# Side-chain swaps in a minibinder against a putative pre-16S rRNA nuclease

The binder covers a largely helical surface of the target, a putative pre-16S rRNA nuclease, together with a neighbouring loop and a short piece of strand. Aliphatic side chains lie among polar and charged ones across this surface. All structures are computed, and every verdict on binding is a prediction from a modelled interface, not a measurement.

Target sequence: MKRYIALDIGDVRIGVARSDIMGIIASPLETINRKKVKSVKRIAEICKENDTNLVVVGIPKSLDGEEKRQAEKVREYIEKLKKEIENLEIIEVDERFSTVIADNILKELNKNGAIEKRKVVDKVAASIILQTYLDMKK

Starting binder, 79 residues: SLSEAQIAVIRRHLGESRRQVRAIKGEPRPTMRALRALRRIYPKLLVLEAIAEGELREAVRDLREEVERRIREYSRALN

Computed backbone of the complex, before any changes:
Amino acid sequence: MKRYIALDIGDVRIGVARSDIMGIIASPLETINRKKVKSVKRIAEICKENDTNLVVVGIPKSLDGEEKRQAEKVREYIEKLKKEIENLEIIEVDERFSTVIADNILKELNKNGAIEKRKVVDKVAASIILQTYLDMKK
Amino acid sequence: SLSEAQIAVIRRHLGESRRQVRAIKGEPRPTMRALRALRRIYPKLLVLEAIAEGELREAVRDLREEVERRIREYSRALN
């Protein structure tokens, strides 16, 4: 059995999550600052440290122009990962399915003051992406 | 920082999740219905934990960790 690693690839930061060995629960692992470290090398180290080559990546699958450009950046980054990490298996998932529950909570909270959705998403997105994938596999 | 109204919203969602988990805990055996309910609660708790502060965050974290343990337990029992 192997752990899954999940990535939420942004321009500045990459959120990283990891599954347990049984592939049941996803948890936050770290956030990589692309301006401070060589992120491809750090992801390779994470895969090696966790004895896995299984990497789940959130990709926007909308045809919106802005989302299309972001998806192209993510796919270009994935190609860099494939060149640097031997036997890498990439599993793409639609990041638009951040749960309806999470969206409803944020909407309710913003009625009473602004909370930056980006700050919340940066902390948990990789975990939610991975958890949703793990739950659908069963 | 969070307003009083925002804290109350988080507390309400935490309380609702606690009641759901308590009801599942009271059931005589694991079911797929209970496992699916736990799986819907887990991502909500991840979001609440990321937003909450101080003692409220710790309370959300405690419930999230309990939900994790129960998802693992129920997943094993129902396989």

Binder helix 1 lies against target E108, L109 and N112. Helix 2 spans the site from target I105 to Q131 and D135, and helix 3 covers the target loop bearing D20, I24 and I25. All swaps are in the binder. Each variant is built on and compared with the reference, the best design so far, which is initially the starting binder.

## 1. S3K and H13F

Predicted binding of the S3K/H13F variant is weaker than that of the reference. In the binder's opening loop, K3 loses the hydrogen bond that serine makes to the backbone of target N112. In helix 1, F13 rests against target I105 and E108 but cannot hydrogen-bond to the glutamate as histidine does. Nearby, binder Q6 loses its bonds to the target backbone. These polar losses may outweigh the new packing, though neither swap is isolated.

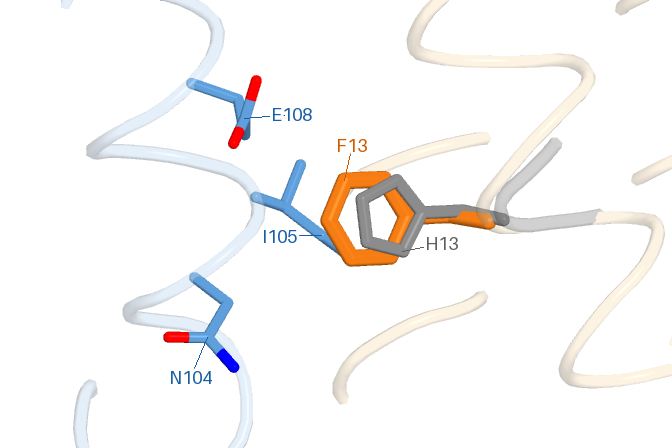
H13F beside target N104, I105 and E108, with the old side chain gray, the new one orange and target residues blue. Here and below, any dashes link polar atoms that lie close in one sampled model; only those that persist from model to model count as bonds in the text.

## 2. R39N

With R39N, binding probably deteriorates sharply. R39, in binder helix 2, forms a salt bridge with target D135 while lying near the like-charged target K138. Asparagine keeps a hydrogen bond to D135 but gives up the charge pairing, and binder S3 and A50 lose hydrogen bonds elsewhere. In this background, a neutral amide appears to be a poor substitute.

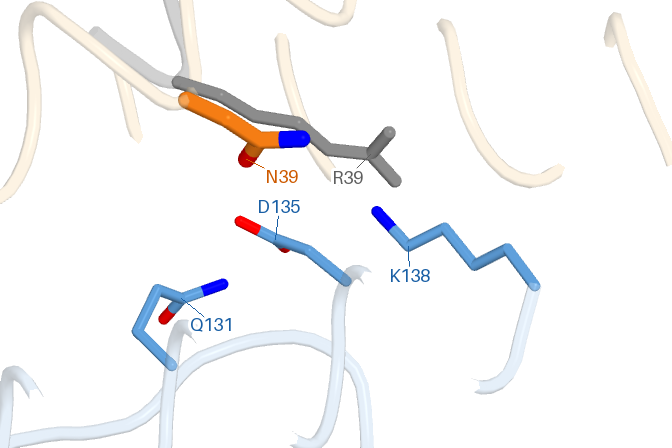
R39N with target Q131, D135 and K138.

## 3. H13W and L46F

Set against the reference, the H13W/L46F variant is predicted to be a much weaker binder. W13 retains a hydrogen bond to target E108 and adds contact with I105. In helix 2, L46 only grazes target V124, S127 and I128, whereas F46 meets target S27 and P28. Binder Y42 also loses its bond to the backbone of target A26. The larger rings may disturb the fit, but their effects cannot be separated.

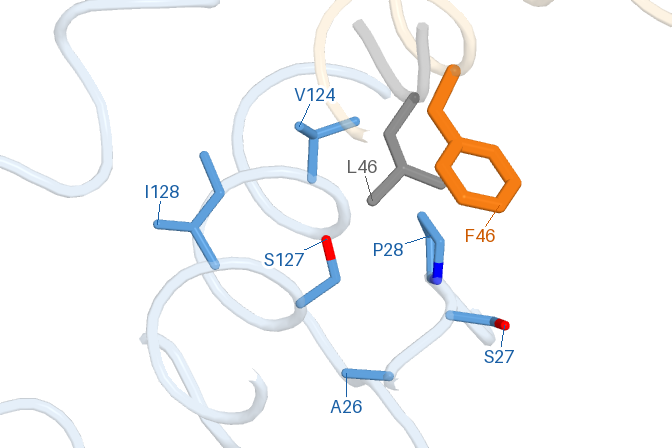
L46F among target A26, S27, P28, V124, S127 and I128.

## 4. I71G

The binding outlook for I71G is likely to be strongly negative. I71, in binder helix 3, lies against target I25; glycine gives up that hydrophobic contact and scarcely reaches target I24. The salt bridge from binder R72 to target D20 also disappears. Lost packing and glycine's low helix propensity could both contribute.

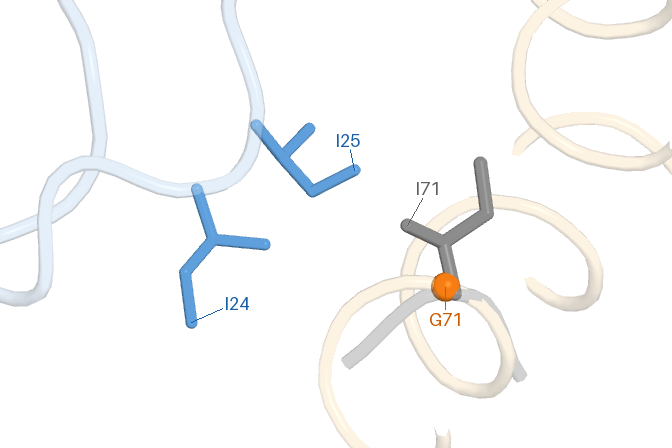
I71G next to target I24 and I25.

## 5. L48P and E68Q

Modelled binding of the L48P/E68Q variant is far weaker than that of the reference. Both positions keep their partners, with P48 against target I105 and Q68 against target I25, but binder Y42 and K44 lose packing contacts. Proline lacks a backbone NH and may distort helix 2, although a contribution from E68Q cannot be excluded.

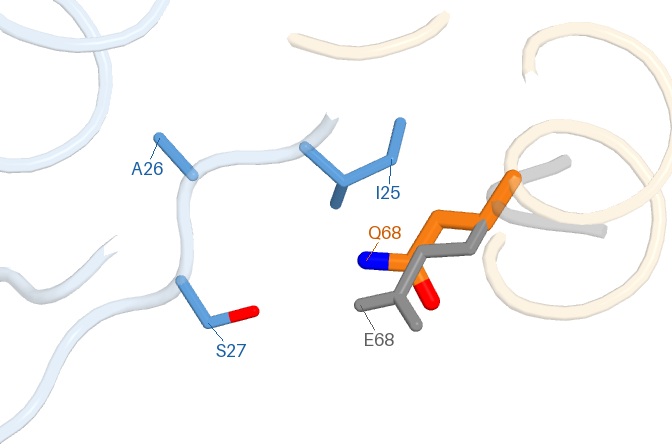
E68Q near target I25, A26 and S27.

## 6. I71E

For the I71E variant, binding probably falls steeply. Glutamate still touches target I25, but brings a carboxylate to a hydrophobic contact. Binder R72 loses its own contact with I25, and binder R39 its salt bridge to target D135. As with glycine, the result suggests that this spot favors a substantial nonpolar side chain.

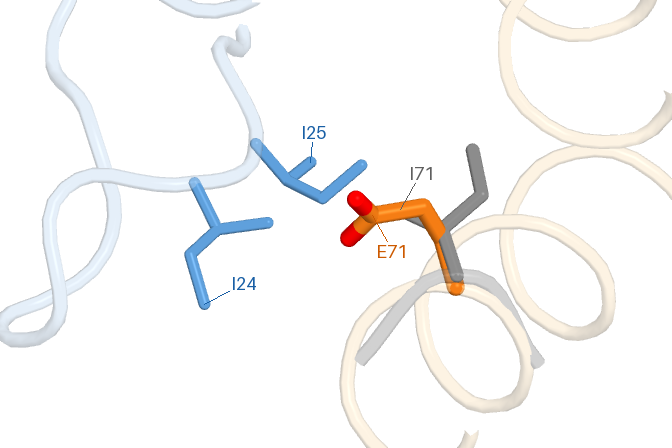
I71E alongside target I24 and I25.

## 7. R39K

The R39K variant is expected to be a weaker binder than the reference. Lysine preserves both the packing and the salt bridge with target D135, so the local contacts do not explain the decline. At the far end of the interface, binder S3 and Q6 lose contacts with target N112, G113 and I115. Positive charge alone seems insufficient to reproduce arginine's fit.

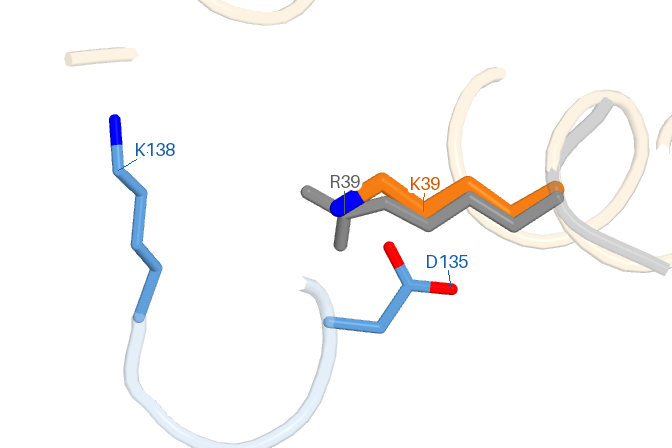
R39K with target D135 and K138.

## 8. Y42D and R72Q

The predicted outlook for Y42D with R72Q is negative. Y42, in helix 2, lies against target I25 and Q131 and hydrogen-bonds to the backbone of A26, while the short aspartate only brushes Q131. In helix 3, Q72 replaces the salt bridge to target D20 with a hydrogen bond and touches target I24 and I25. Losing tyrosine's reach is a plausible cause, though the swaps are not separated.

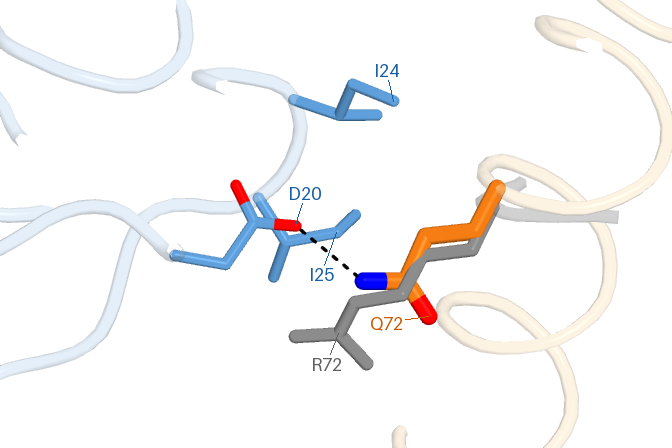
R72Q facing target D20, I24 and I25.

## 9. I71R

Computed binding of the I71R variant is weaker than that of the reference. Arginine keeps contact with target I25, hydrogen-bonds to target Q131 and the I24 backbone, and forms a salt bridge with target D135. Its long aliphatic stem and these bonds may explain why it costs less than glycine or glutamate. Even so, a richer set of contacts does not match the compact, nonpolar isoleucine.

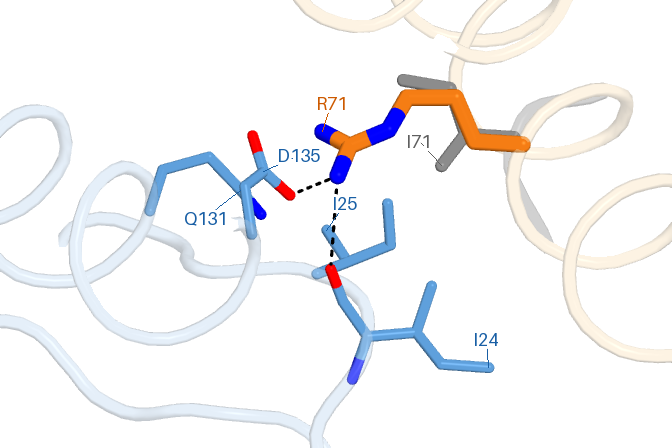
I71R among target I24, I25, Q131 and D135.

## 10. R39W and E68I

With R39W and E68I together, binding probably deteriorates greatly. The binder shifts on the target: W39 has no salt bridge to target D135 and settles against target F97 and M136, while I68 moves from target I25 to D135. Binder Y42 also leaves I25 for D135. The new hydrophobic contacts apparently fail to compensate for the original arrangement, and either swap could drive the shift.

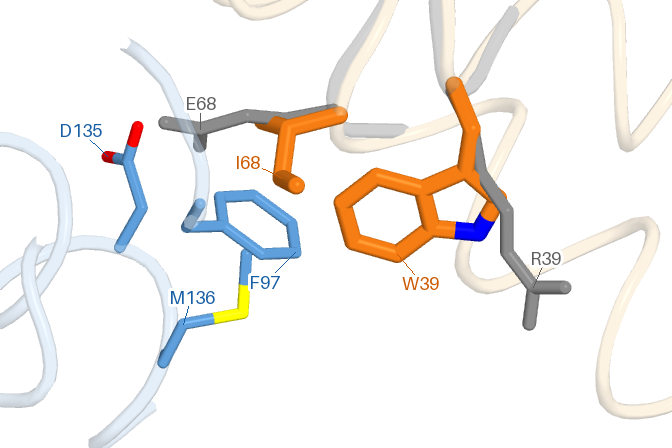
R39W and E68I with target F97, D135 and M136, the old binder laid onto the new pose.

## 11. V47A

Beside the reference, the V47A variant is predicted to be a far weaker binder. V47, in helix 2, fits against target A102 and I105, whereas alanine only skims target I105 and V124. Other contacts hold, which suggests that the missing methyl groups leave a costly gap on this hydrophobic patch.

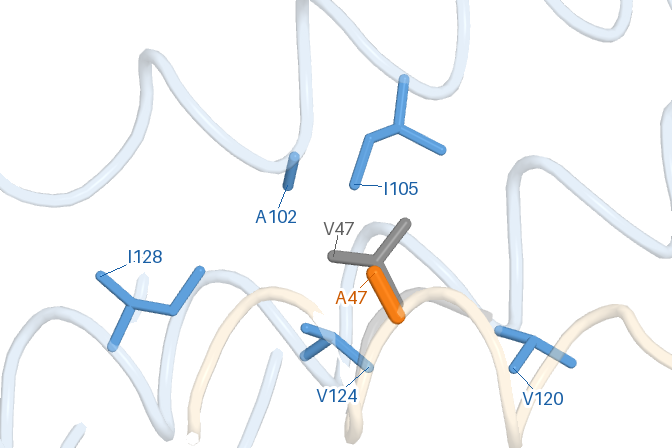
V47A among target A102, I105, V120, V124 and I128.

## 12. R40M and Y42R

The outlook for binding with R40M and Y42R is likely negative. In helix 2, R40 has only marginal contact with target I101, and M40 finds no lasting partner. R42 keeps tyrosine's contact with target I25 and its bond to the A26 backbone, but hydrogen-bonds to target Q131 instead of lying against it. The flat ring may suit this surface better, though the paired swaps leave that uncertain.

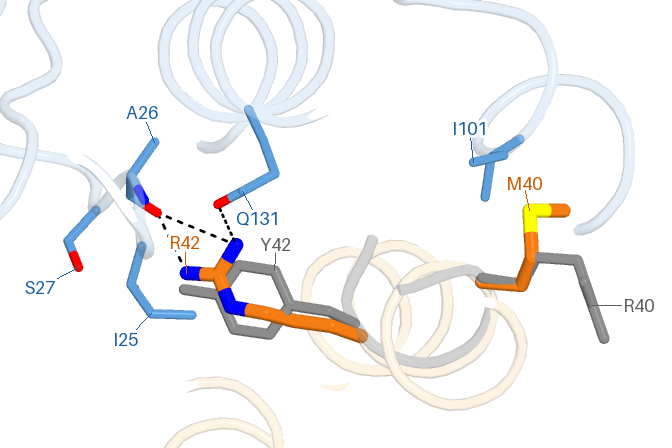
Y42R and R40M with target I25, A26, S27, I101 and Q131.

## 13. L2Y and L48V

Predicted binding of the L2Y/L48V variant is about on par with that of the reference. Position 2, in the opening loop, exchanges a glancing contact with target I115 for one with K117, and V48 largely withdraws from target I105. Binder S3 and Q6 lose hydrogen bonds to the backbone of target N112 and L109. These bonds thus seem dispensable here, which cautions against blaming them for earlier declines. The variant is not carried forward.

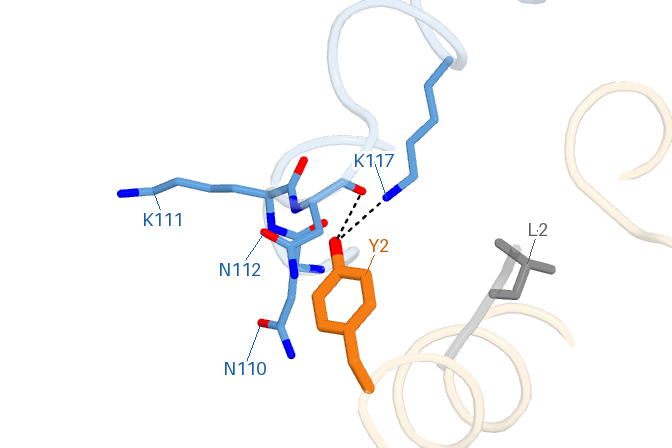
L2Y near target N110, K111, N112 and K117, the old binder laid onto the new pose.

## 14. R39Y

For the R39Y variant, binding probably worsens drastically. The binder cannot be placed reliably on the target, so no new contacts can be assigned. Tyrosine cannot form arginine's salt bridge with target D135 and its ring may fit poorly, but this remains conjecture.

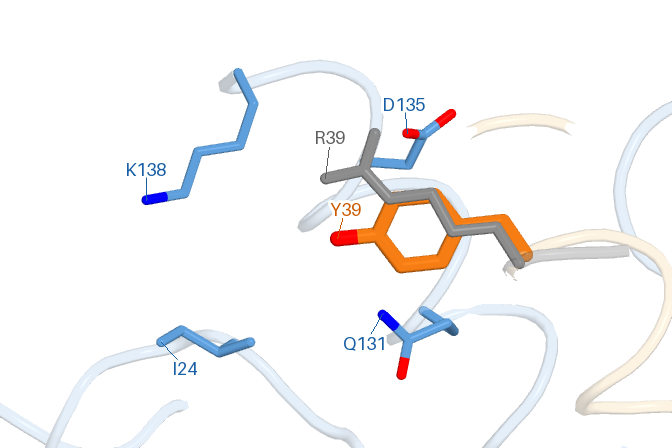
R39Y with target I24, Q131, D135 and K138.

## 15. R39H

Relative to the reference, the R39H variant is expected to bind much more weakly. Histidine makes only faint contact with target I24, Q131, D135 and K138, and the salt bridge is gone. Neighbouring binder Y42 loses its hold on target A26 and Q131. Together with the tryptophan and tyrosine variants, this suggests that rings suit position 39 poorly.

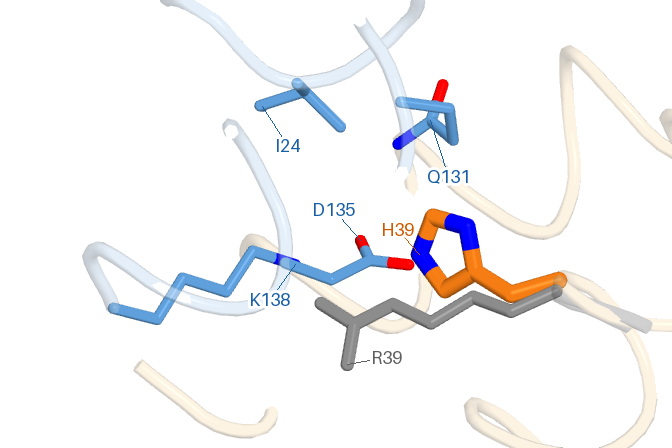
R39H among target I24, Q131, D135 and K138.

## 16. H13R and P43K

The binding outlook for H13R with P43K is likely positive. R13 turns histidine's hydrogen bond with target E108 into a salt bridge, bonds to target N104 and lies along I105. P43 has no persistent target contact, whereas K43 reaches target I101 and Q131 and forms a salt bridge with D135. Each new side chain offers a nonpolar stem and a charge that complements the target, and removing proline may also steady helix 2. The credit cannot be divided, and both swaps enter the reference.

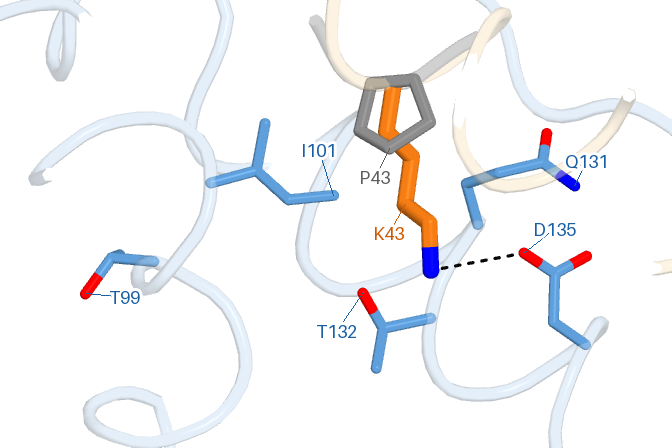
P43K among target T99, I101, Q131, T132 and D135.

## 17. R40M and L46A

Modelled binding of the R40M/L46A variant roughly equals that of the new reference. M40 now rests against target I101, which arginine only grazes. L46 has light contact with target V124 and S127, and alanine retains a trace of it with V124. Either both positions contribute little here or their effects cancel. Neither swap is kept.

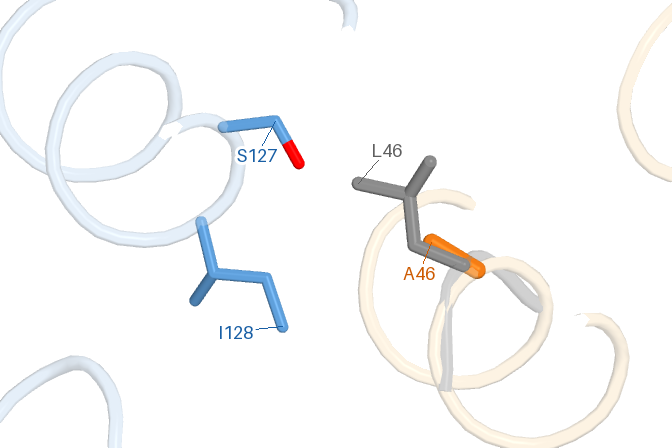
L46A beside target S127 and I128.

## 18. R72Y

With R72Y, binding probably stays about the same. Tyrosine gives up the salt bridge with target D20 and the contact with I25, and lies against target I24 instead. Aromatic packing on this loop may make up for the charge pair, or the pair may matter little. The reference retains R72.

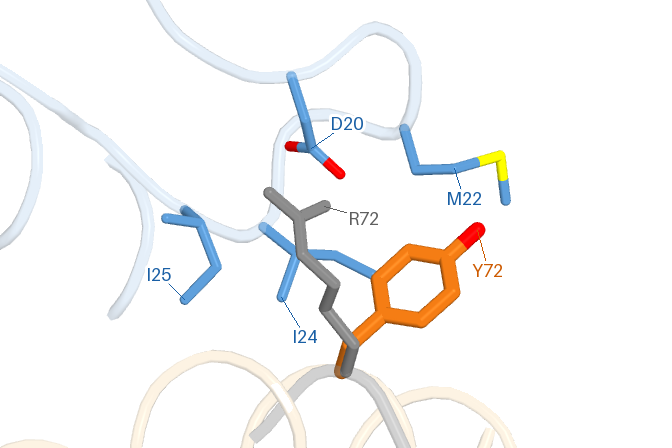
R72Y near target D20, M22, I24 and I25.

## 19. R39N

Set against the reference, which now carries R13 and K43, the R39N variant is predicted to be a stronger binder. N39 replaces the salt bridge to target D135 with hydrogen bonds to both Q131 and D135. Binder K43 also loses its bridge to D135, and now lies against target I101, I128 and Q131 while bonding to T132.

The same swap is predicted to be very harmful in variant 2, so its effect depends on the background. With K43 one helical turn away, a neutral residue at 39 may relieve crowding of positive charges, although a role for R13 is not excluded. R39N is kept.

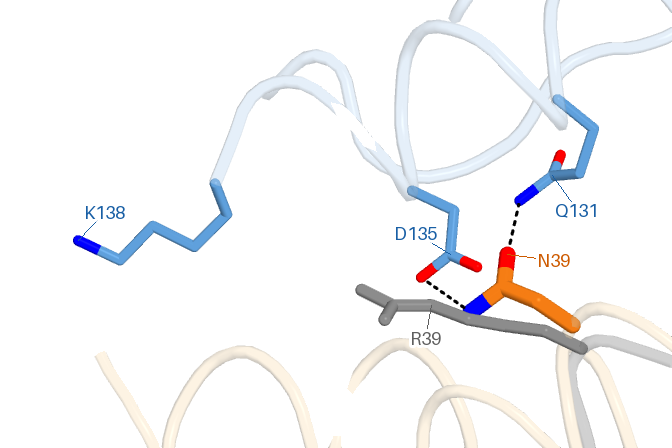
R39N with target Q131, D135 and K138.

## The final design and what the target favors

The best design combines H13R, R39N and P43K. Its interface is modelled with confidence, and its predicted binding is far stronger than that of the starting binder.

Final sequence: SLSEAQIAVIRRRLGESRRQVRAIKGEPRPTMRALRALNRIYKKLLVLEAIAEGELREAVRDLREEVERRIREYSRALN

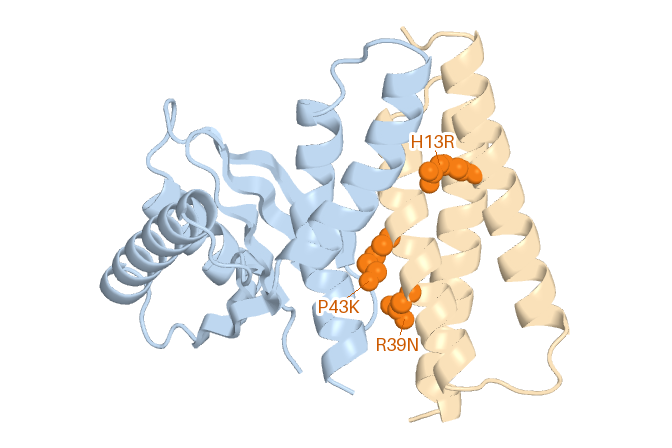
The final complex, with the target pale blue, the binder pale orange and side chains that differ from the start as orange spheres.

The predictions favor well-fitted hydrophobic side chains at two places: binder V47 against target A102 and I105, and binder I71 against target I25. They also support keeping binder Y42 across target I25, A26 and Q131, although it is only ever changed alongside another residue.

Around these contacts, the models favor long basic side chains introduced as a pair, with binder R13 at target N104 and E108 and binder K43 between target I101 and Q131. Binder position 39, facing target D135, does best as arginine in the starting background, but as asparagine once that pair is present. Binder positions 2, 40, 46, 48 and 72 appear to accept at least some replacements.

The predictions argue against shrinking V47, placing glycine or a charge at binder position 71, putting a ring at position 39 and, less certainly, introducing proline into helix 2. Extra salt bridges do not reliably improve predicted binding, so each polar swap is best judged together with its neighbours.